# Nanobody substitutions against a bacterial acyl carrier protein

Target, a bacterial acyl carrier protein: MTKTEFLEELKEAMHRDEDLNEDMLLDDIDEWDSLAFVSVMVLYKNLFTLKITAEDLKNCQKVSDLINLAKLD

Starting nanobody (VHH): EVQLVESGGGVVQPGGSLRLSCAASGFPSNRRIMYWYRQAAGIERELIASILTPRLTNYVDSVKGRFTISRDNSENTMYLQMNSLRAEDTGLYYCAALAGNKELFRIFWYWGQGTLVTVSS

The two are predicted to dock like this:
């Protein structure tokens, strides 16, 4: 799975209409909230068989941090 | 007031089909995760299907391939298409939702009242 493909999946899991890029601060993204955490944890489990916790997500500051948690090719 | 109202339950023969609906109202937006649960007599309520986004759905093994969860955000309605119904599918089917509250930075569970499905010959 490519970075671009992952960002599209992440955008959809967040219920966000606008594109994501790796330089964005998560605090500036309105859709990055507790509901998104539930969807994104399921996304990581389904795509990568990763058990990401809410604490792991809470520790992320940028979209690039979410990319780094993923097992991308 | 947030409400979830199920409909479409009924009596059906084994091998039959039913389509359940869950009408959502009072939510500030369509940003929610939706679920179907069921409860047979004497058993705890069990999760059977979830729809986190239109493309991110999950099912328990016992219904996989027979049941399909779907969602129409324009109508604020979630569906469960149940095919190849069996006696063990008999139970009370509940719609549930997780939704956020931005002011409290919390998520909340919401539940419908349930719709009864009886599969009998």

The site on the target combines a loop rich in acids, I29 to D33, with a helical stretch, S34 to N46, that offers hydrophobic side chains such as L35, V38 and V42. Beside them lie the helical residues E9, E12, A13 and M14, and the loop residue H15. Numbering is sequential along each chain and follows no antibody scheme.

All structures and effects on binding described here are predicted and scored by a computational model, not measured. Each candidate makes one substitution in the working design, the best variant so far, which is at first the starting nanobody.

## 1. R31E

Problem: The binder's R31, in CDR1, forms a salt bridge with target D33, hydrogen bonds to the backbone of M14 and E31, and rests against H15, E31 and L35. How does glutamate fare here?

Solution: It is far inferior by the score, and R31 stays. The model cannot place this candidate reliably, but the likely cause is a lost salt bridge and a negative charge facing an acidic loop.

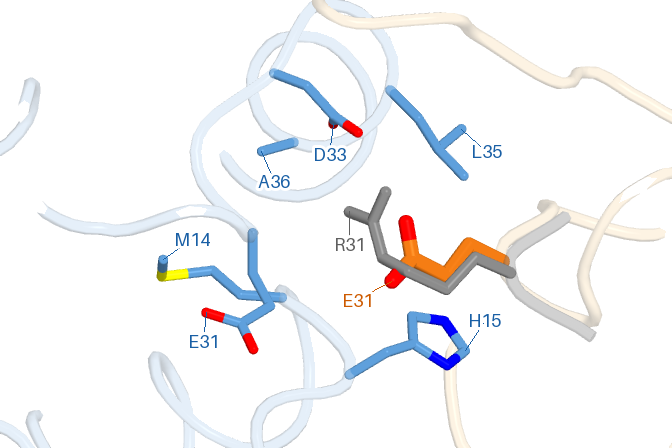
R31E near target M14, H15, E31 and D33, with the old side chain in gray, the new in orange and target residues in blue. These views use one predicted model apiece and draw its polar contacts as dashes; the text follows the consensus of the predictions, so the two can differ.

## 2. F105W

Problem: In CDR3, F105 lies against target D33. What happens with tryptophan?

Solution: The candidate is superior by the score and becomes the working design. W105 touches target W32, D33, S34 and F37, while the binder's N101 and K102 gain hydrogen bonds to S34 and the W32 backbone, respectively. The larger ring probably spans the junction of loop and helix and helps seat CDR3.

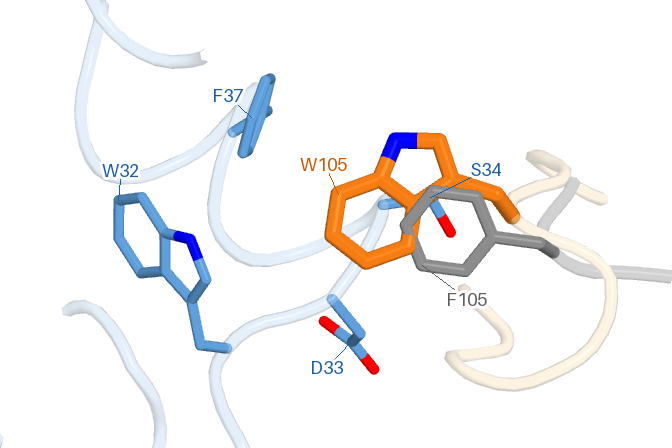
F105W beside target W32, D33, S34 and F37.

## 3. W105M

Problem: The binder's W105 now covers target W32, D33, S34 and F37. How does flexible, hydrophobic methionine compare?

Solution: By the score it is inferior. M105 makes no consistent contact, and the binder's N101 loses its bond to target S34. Hydrophobic character alone seems a poor replacement for a broad, rigid ring.

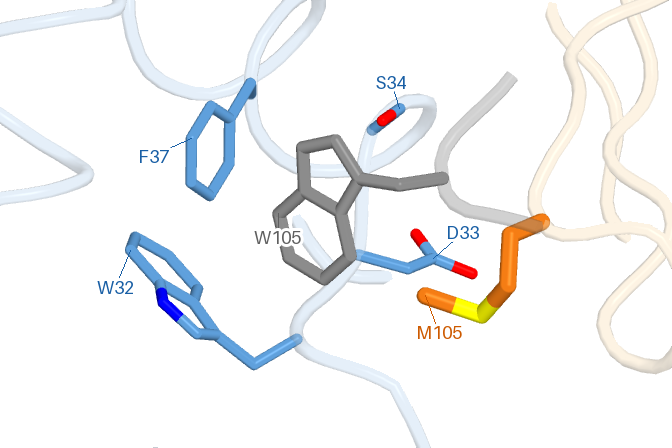
W105M with target W32, D33, S34 and F37.

## 4. G100S

Problem: G100 in CDR3 only grazes target D33, S34 and L35. What does adding a serine side chain do?

Solution: The result is inferior, so glycine remains. S100 hydrogen bonds to target D33 and touches L35, but the binder's L98 leaves L35, N101 loses its bond to S34, and K102 trades the W32 backbone for that of D30. Glycine may permit a loop shape that serves its neighbours better.

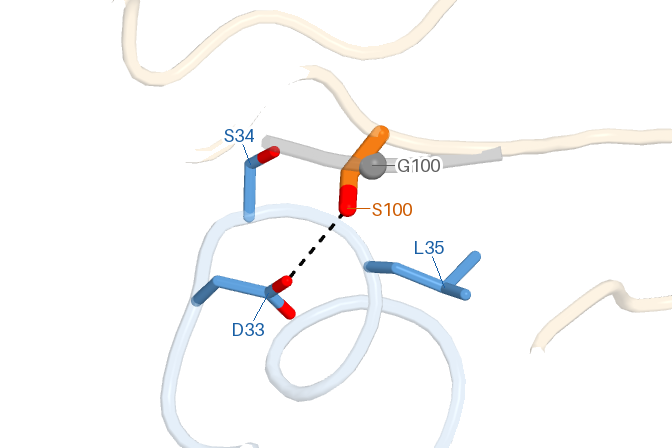
G100S next to target D33, S34 and L35.

## 5. K102R

Problem: K102 in CDR3 hydrogen bonds to the backbone of target I29 and W32 and lies along D30 and D33. How does arginine, with the same charge, perform?

Solution: Arginine proves inferior by the score. It keeps those contacts and adds a bond to the target's D30 backbone, yet the binder's L98 comes away from L35 and V38, and N101 from S34. Fitting the bulkier group may displace the rest of CDR3.

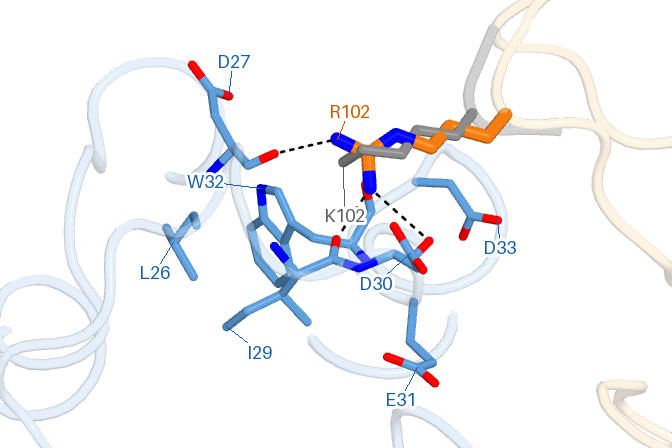
K102R at the target loop from I29 to D33.

## 6. W105N

Problem: Two of the target residues under the binder's W105, D33 and S34, are polar. What follows from a change to asparagine?

Solution: This candidate is inferior to the working design. N105 merely brushes target S34, and the backbone hydrogen bonds from the binder's L52 to H15 and N101 to S34 disappear. A short amide apparently cannot cover the patch as the ring does.

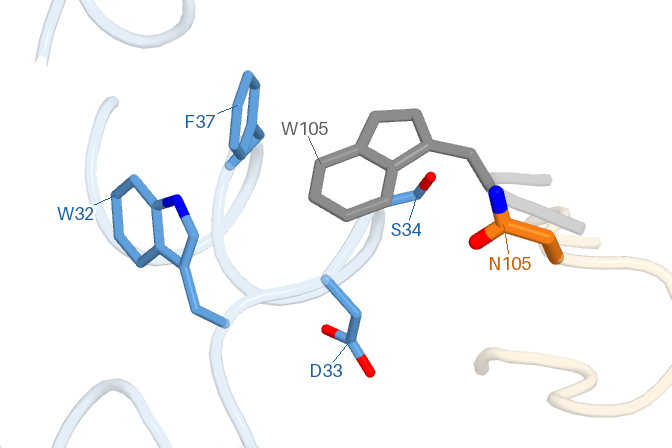
W105N facing target W32, D33, S34 and F37.

## 7. R55N

Problem: R55 in CDR2 forms salt bridges with target E9 and E12. What is the effect of neutral asparagine?

Solution: The two are about level by the score, and R55 is retained. N55 has no lasting contact with the target. The salt bridges may contribute little overall, as is common where water competes for charged groups.

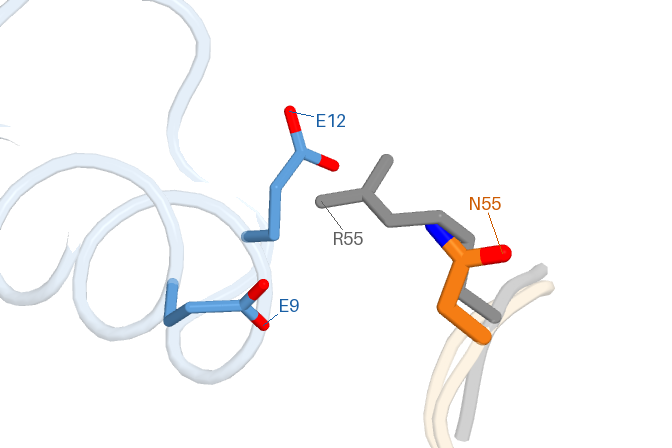
R55N opposite target E9 and E12.

## 8. N101Q

Problem: N101 in CDR3 hydrogen bonds through its backbone to target S34. Does lengthening the side chain to glutamine matter?

Solution: It does: the candidate is inferior by the score. Q101 holds no stable contact, and the binder's W105 loses touch with target W32. Although the bond belongs to the backbone, asparagine may support the turn that presents it.

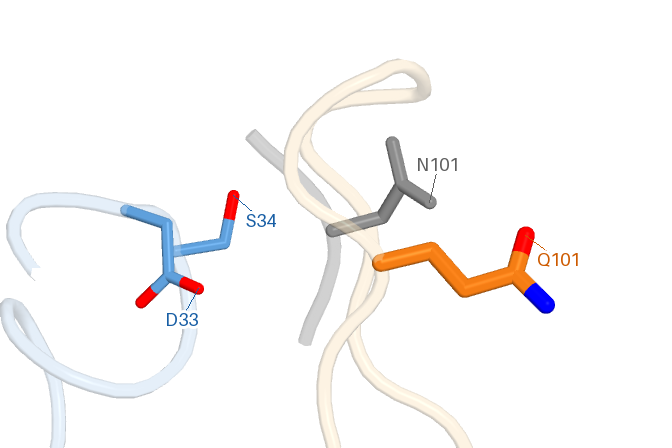
N101Q near target D33 and S34.

## 9. R31H

Problem: The binder's R31 pairs with target D33 and bonds to the backbone of M14 and E31. How does histidine do in its place?

Solution: Histidine is inferior. It hydrogen bonds to target D33, S39 and the E31 backbone, but the salt bridge and the bond to M14 are gone, and the binder's I33 and L52 lose packing against the helix. Arginine's reach and charge probably both count.

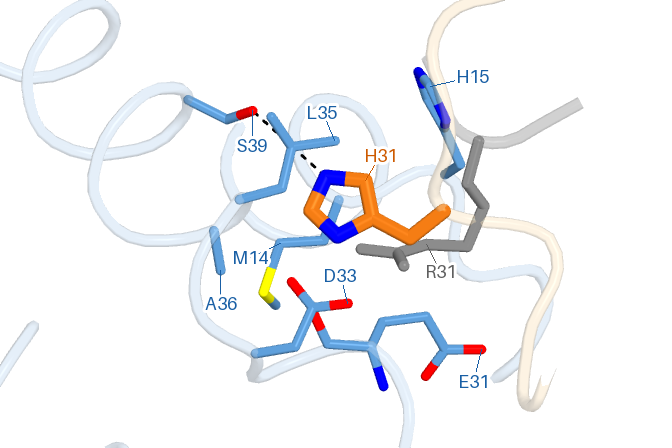
R31H among target M14, E31, D33, L35 and S39.

## 10. T53A

Problem: In the working design, T53 of CDR2 rests on target E12. What comes of trimming it to alanine?

Solution: The score is essentially unchanged, and T53 stays. A53 sits lightly by target E12, A13 and H15, suggesting that threonine's hydroxyl and methyl groups add little here.

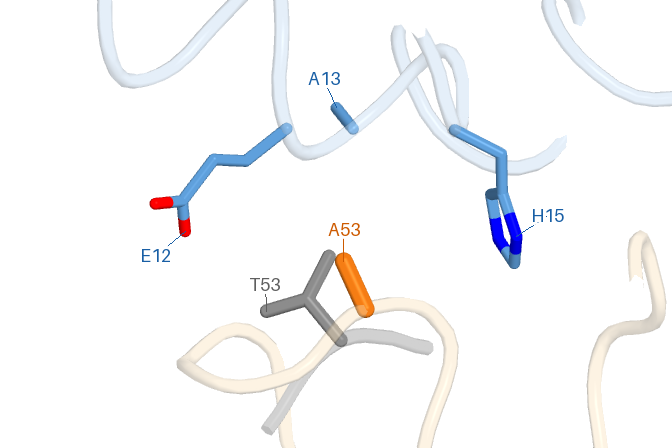
T53A beside target E12, A13 and H15.

## 11. R106E

Problem: R106 in CDR3 makes a hydrogen bond from its backbone to target S34. What does reversing its charge do?

Solution: The substitution is inferior by the score. E106 keeps that bond, but the binder's L52 and N101 lose theirs to target H15 and S34. One plausible cause is longer-range repulsion from this acidic target.

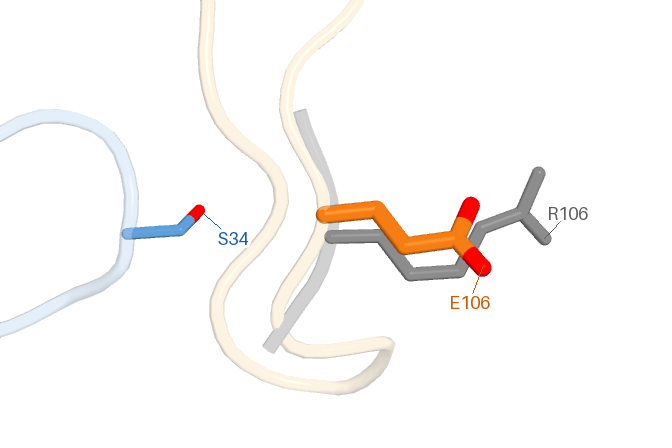
R106E with target S34.

## 12. L52T

Problem: L52 in CDR2 sits against target S39 and V42, and its backbone hydrogen bonds to H15. How does the smaller, more polar threonine compare?

Solution: Threonine is superior by the score and joins W105 in the working design. T52 has the same partners as leucine, so the contacts do not explain the gain. A compact side chain may simply fit better beside the target's polar S39.

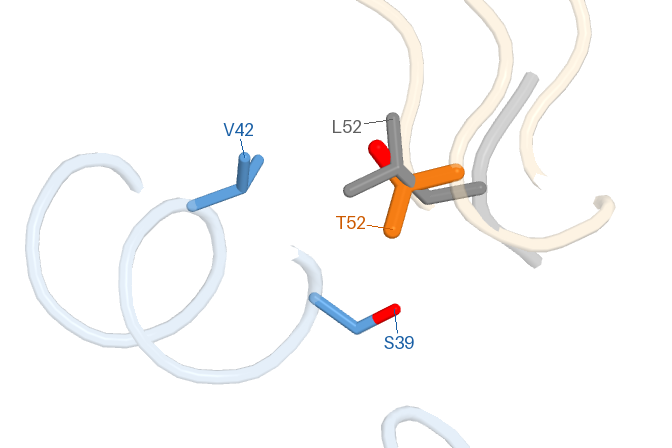
L52T against target S39 and V42.

## 13. R31G

Problem: The binder's R31 still links target M14, E31 and D33. What happens when glycine removes the side chain?

Solution: The candidate is inferior by a wide margin. G31 only skims the site, and the binder shifts: I33 leaves target V38, and T52 loses H15 and S39. Arginine thus appears to anchor the pose beyond its own contacts.

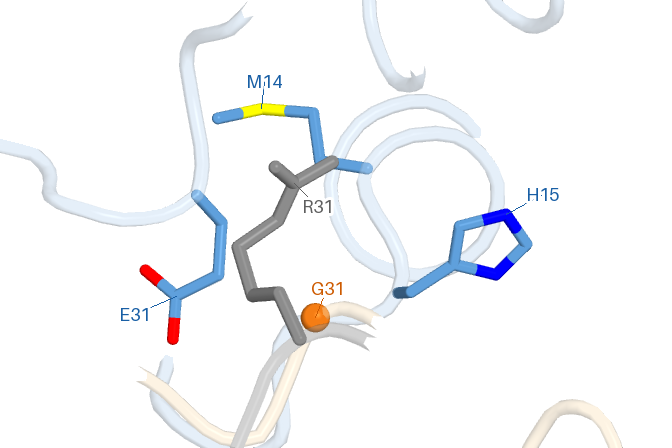
R31G near target M14, H15 and E31, with the old binder laid onto the new pose.

## 14. T52Q

Problem: The binder's T52 touches target S39 and V42, with a backbone bond to H15. How does glutamine, polar but longer, fare?

Solution: By the score it is far inferior. Q52 retains these contacts and even adds a hydrogen bond to target S39, so they give no account of the drop. Crowding, or the cost of immobilising a long polar chain, is a possibility.

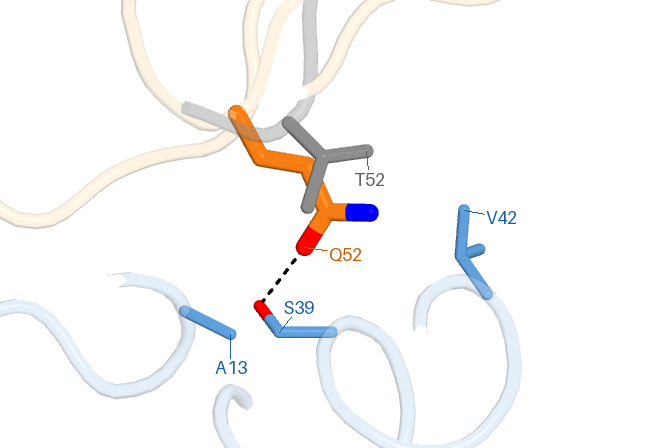
T52Q with target A13, S39 and V42.

## 15. L56I

Problem: L56 in CDR2 nestles against V42, L43 and N46 on the target helix. What is the effect of its isomer, isoleucine?

Solution: Isoleucine is far inferior, and leucine stays. In an altered pose, I56 loses those partners and has only a glancing contact with target H15. Branching nearer the backbone probably spoils the fit to the helix.

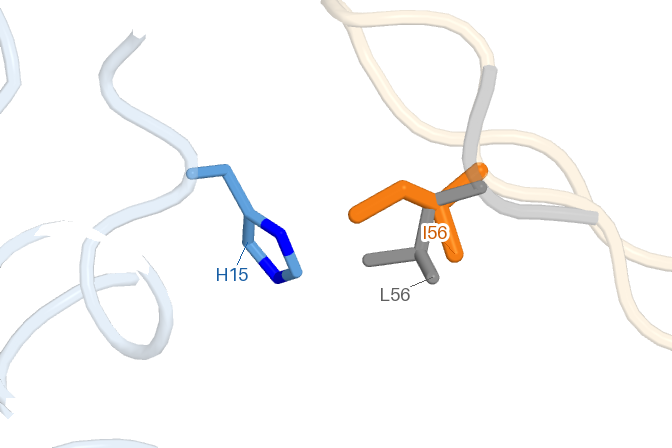
L56I and target H15, with the old binder superimposed on the new pose.

## 16. T53M

Problem: The binder's T53 now makes only faint contact with target E12, A13 and H15. What does the longer methionine do?

Solution: It leaves the candidate far inferior by the score, with no dependable model of the complex. Since alanine is tolerated, the likeliest reading is that the position has room only for a small residue.

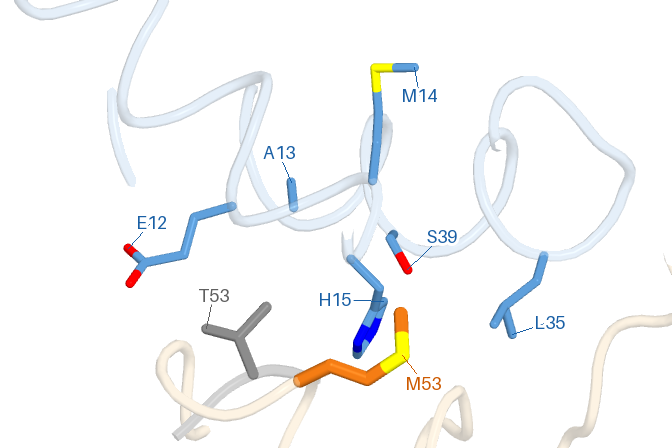
T53M laid onto the earlier design's pose, near target E12, A13, M14 and H15.

## 17. I107L

Problem: I107 in CDR3 leans on target S34. How does leucine compare?

Solution: Leucine is superior by the score and is carried forward. L107 keeps target S34 and also reaches V38, while the binder's T53 settles on A13 and R31 gives up L35. Moving the branch outward probably extends hydrophobic packing along the helix.

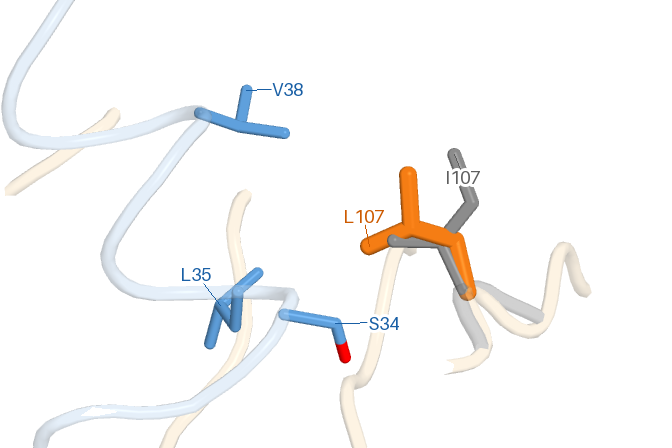
I107L beside target S34, L35 and V38.

## 18. L107V

Problem: The binder's L107 contacts target S34 and V38. What happens with the shorter valine?

Solution: Valine is inferior to leucine. V107 touches target S34 and L35 but misses V38, and the binder's N101 loses its bond to S34. Like isoleucine, valine branches next to the backbone, which seems less suited to reaching V38.

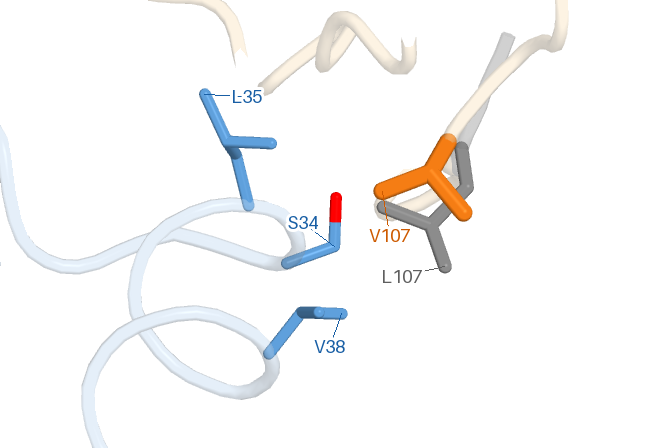
L107V with target S34, L35 and V38.

## 19. W105Q

Problem: In the working design, W105 lies across target D33, S34 and F37. How does glutamine perform there?

Solution: The candidate is far inferior by the score. Q105 offers only a backbone hydrogen bond to target S34, and the binder's L98 and N101 lose L35 and S34, respectively. Once again, removing the ring appears to loosen the surrounding CDR3.

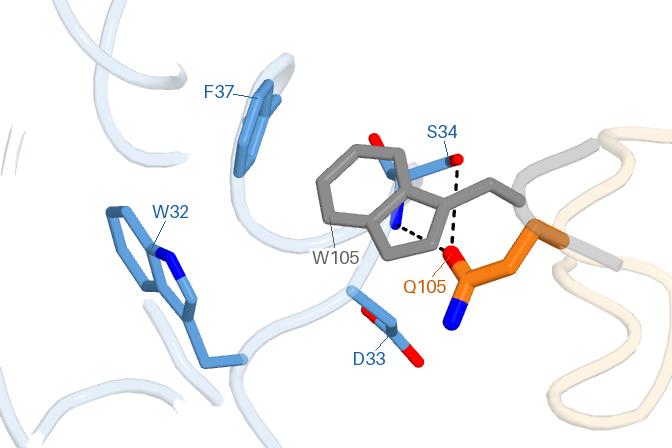
W105Q near target W32, D33, S34 and F37.

## The best design and what the target favors

The best design carries L52T, F105W and I107L. It is far superior to the start by the score, and its interface is predicted with confidence.

Final sequence: EVQLVESGGGVVQPGGSLRLSCAASGFPSNRRIMYWYRQAAGIERELIASITTPRLTNYVDSVKGRFTISRDNSENTMYLQMNSLRAEDTGLYYCAALAGNKELWRLFWYWGQGTLVTVSS

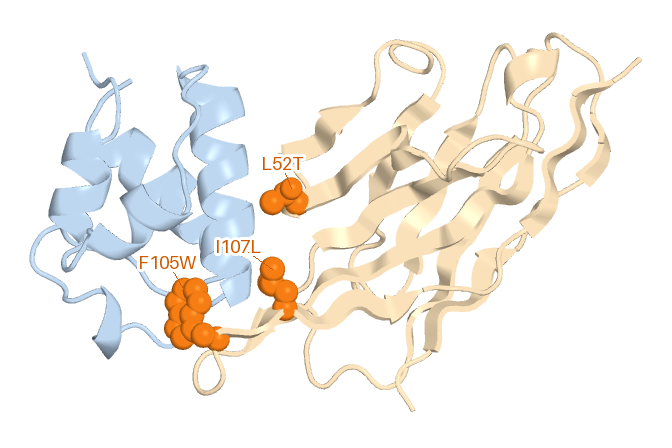
The final complex, with the target in pale blue, the binder in pale orange and side chains that differ from the start as orange spheres.

At the target's acidic loop, the predictions favor arginine at binder position 31, pairing with D33, and lysine at 102, bonding to the loop's backbone. Along the adjoining helix they favor tryptophan at 105 over S34 and F37, leucine at 107 against V38, compact threonine at 52 beside S39, and leucine at 56 on V42, L43 and N46. The binder's G100 and N101 are best kept, probably for the shape they give CDR3. Position 55 tolerates asparagine, and position 53 accepts threonine or alanine.

The predictions disfavor glutamate at binder positions 31 and 106, long side chains at 52 and 53, branching next to the backbone at 56 and 107, and loss of the ring at 105. An extra hydrogen bond is no guarantee of better predicted binding: this target seems to reward side chains that fit its shape while leaving neighbouring contacts in place.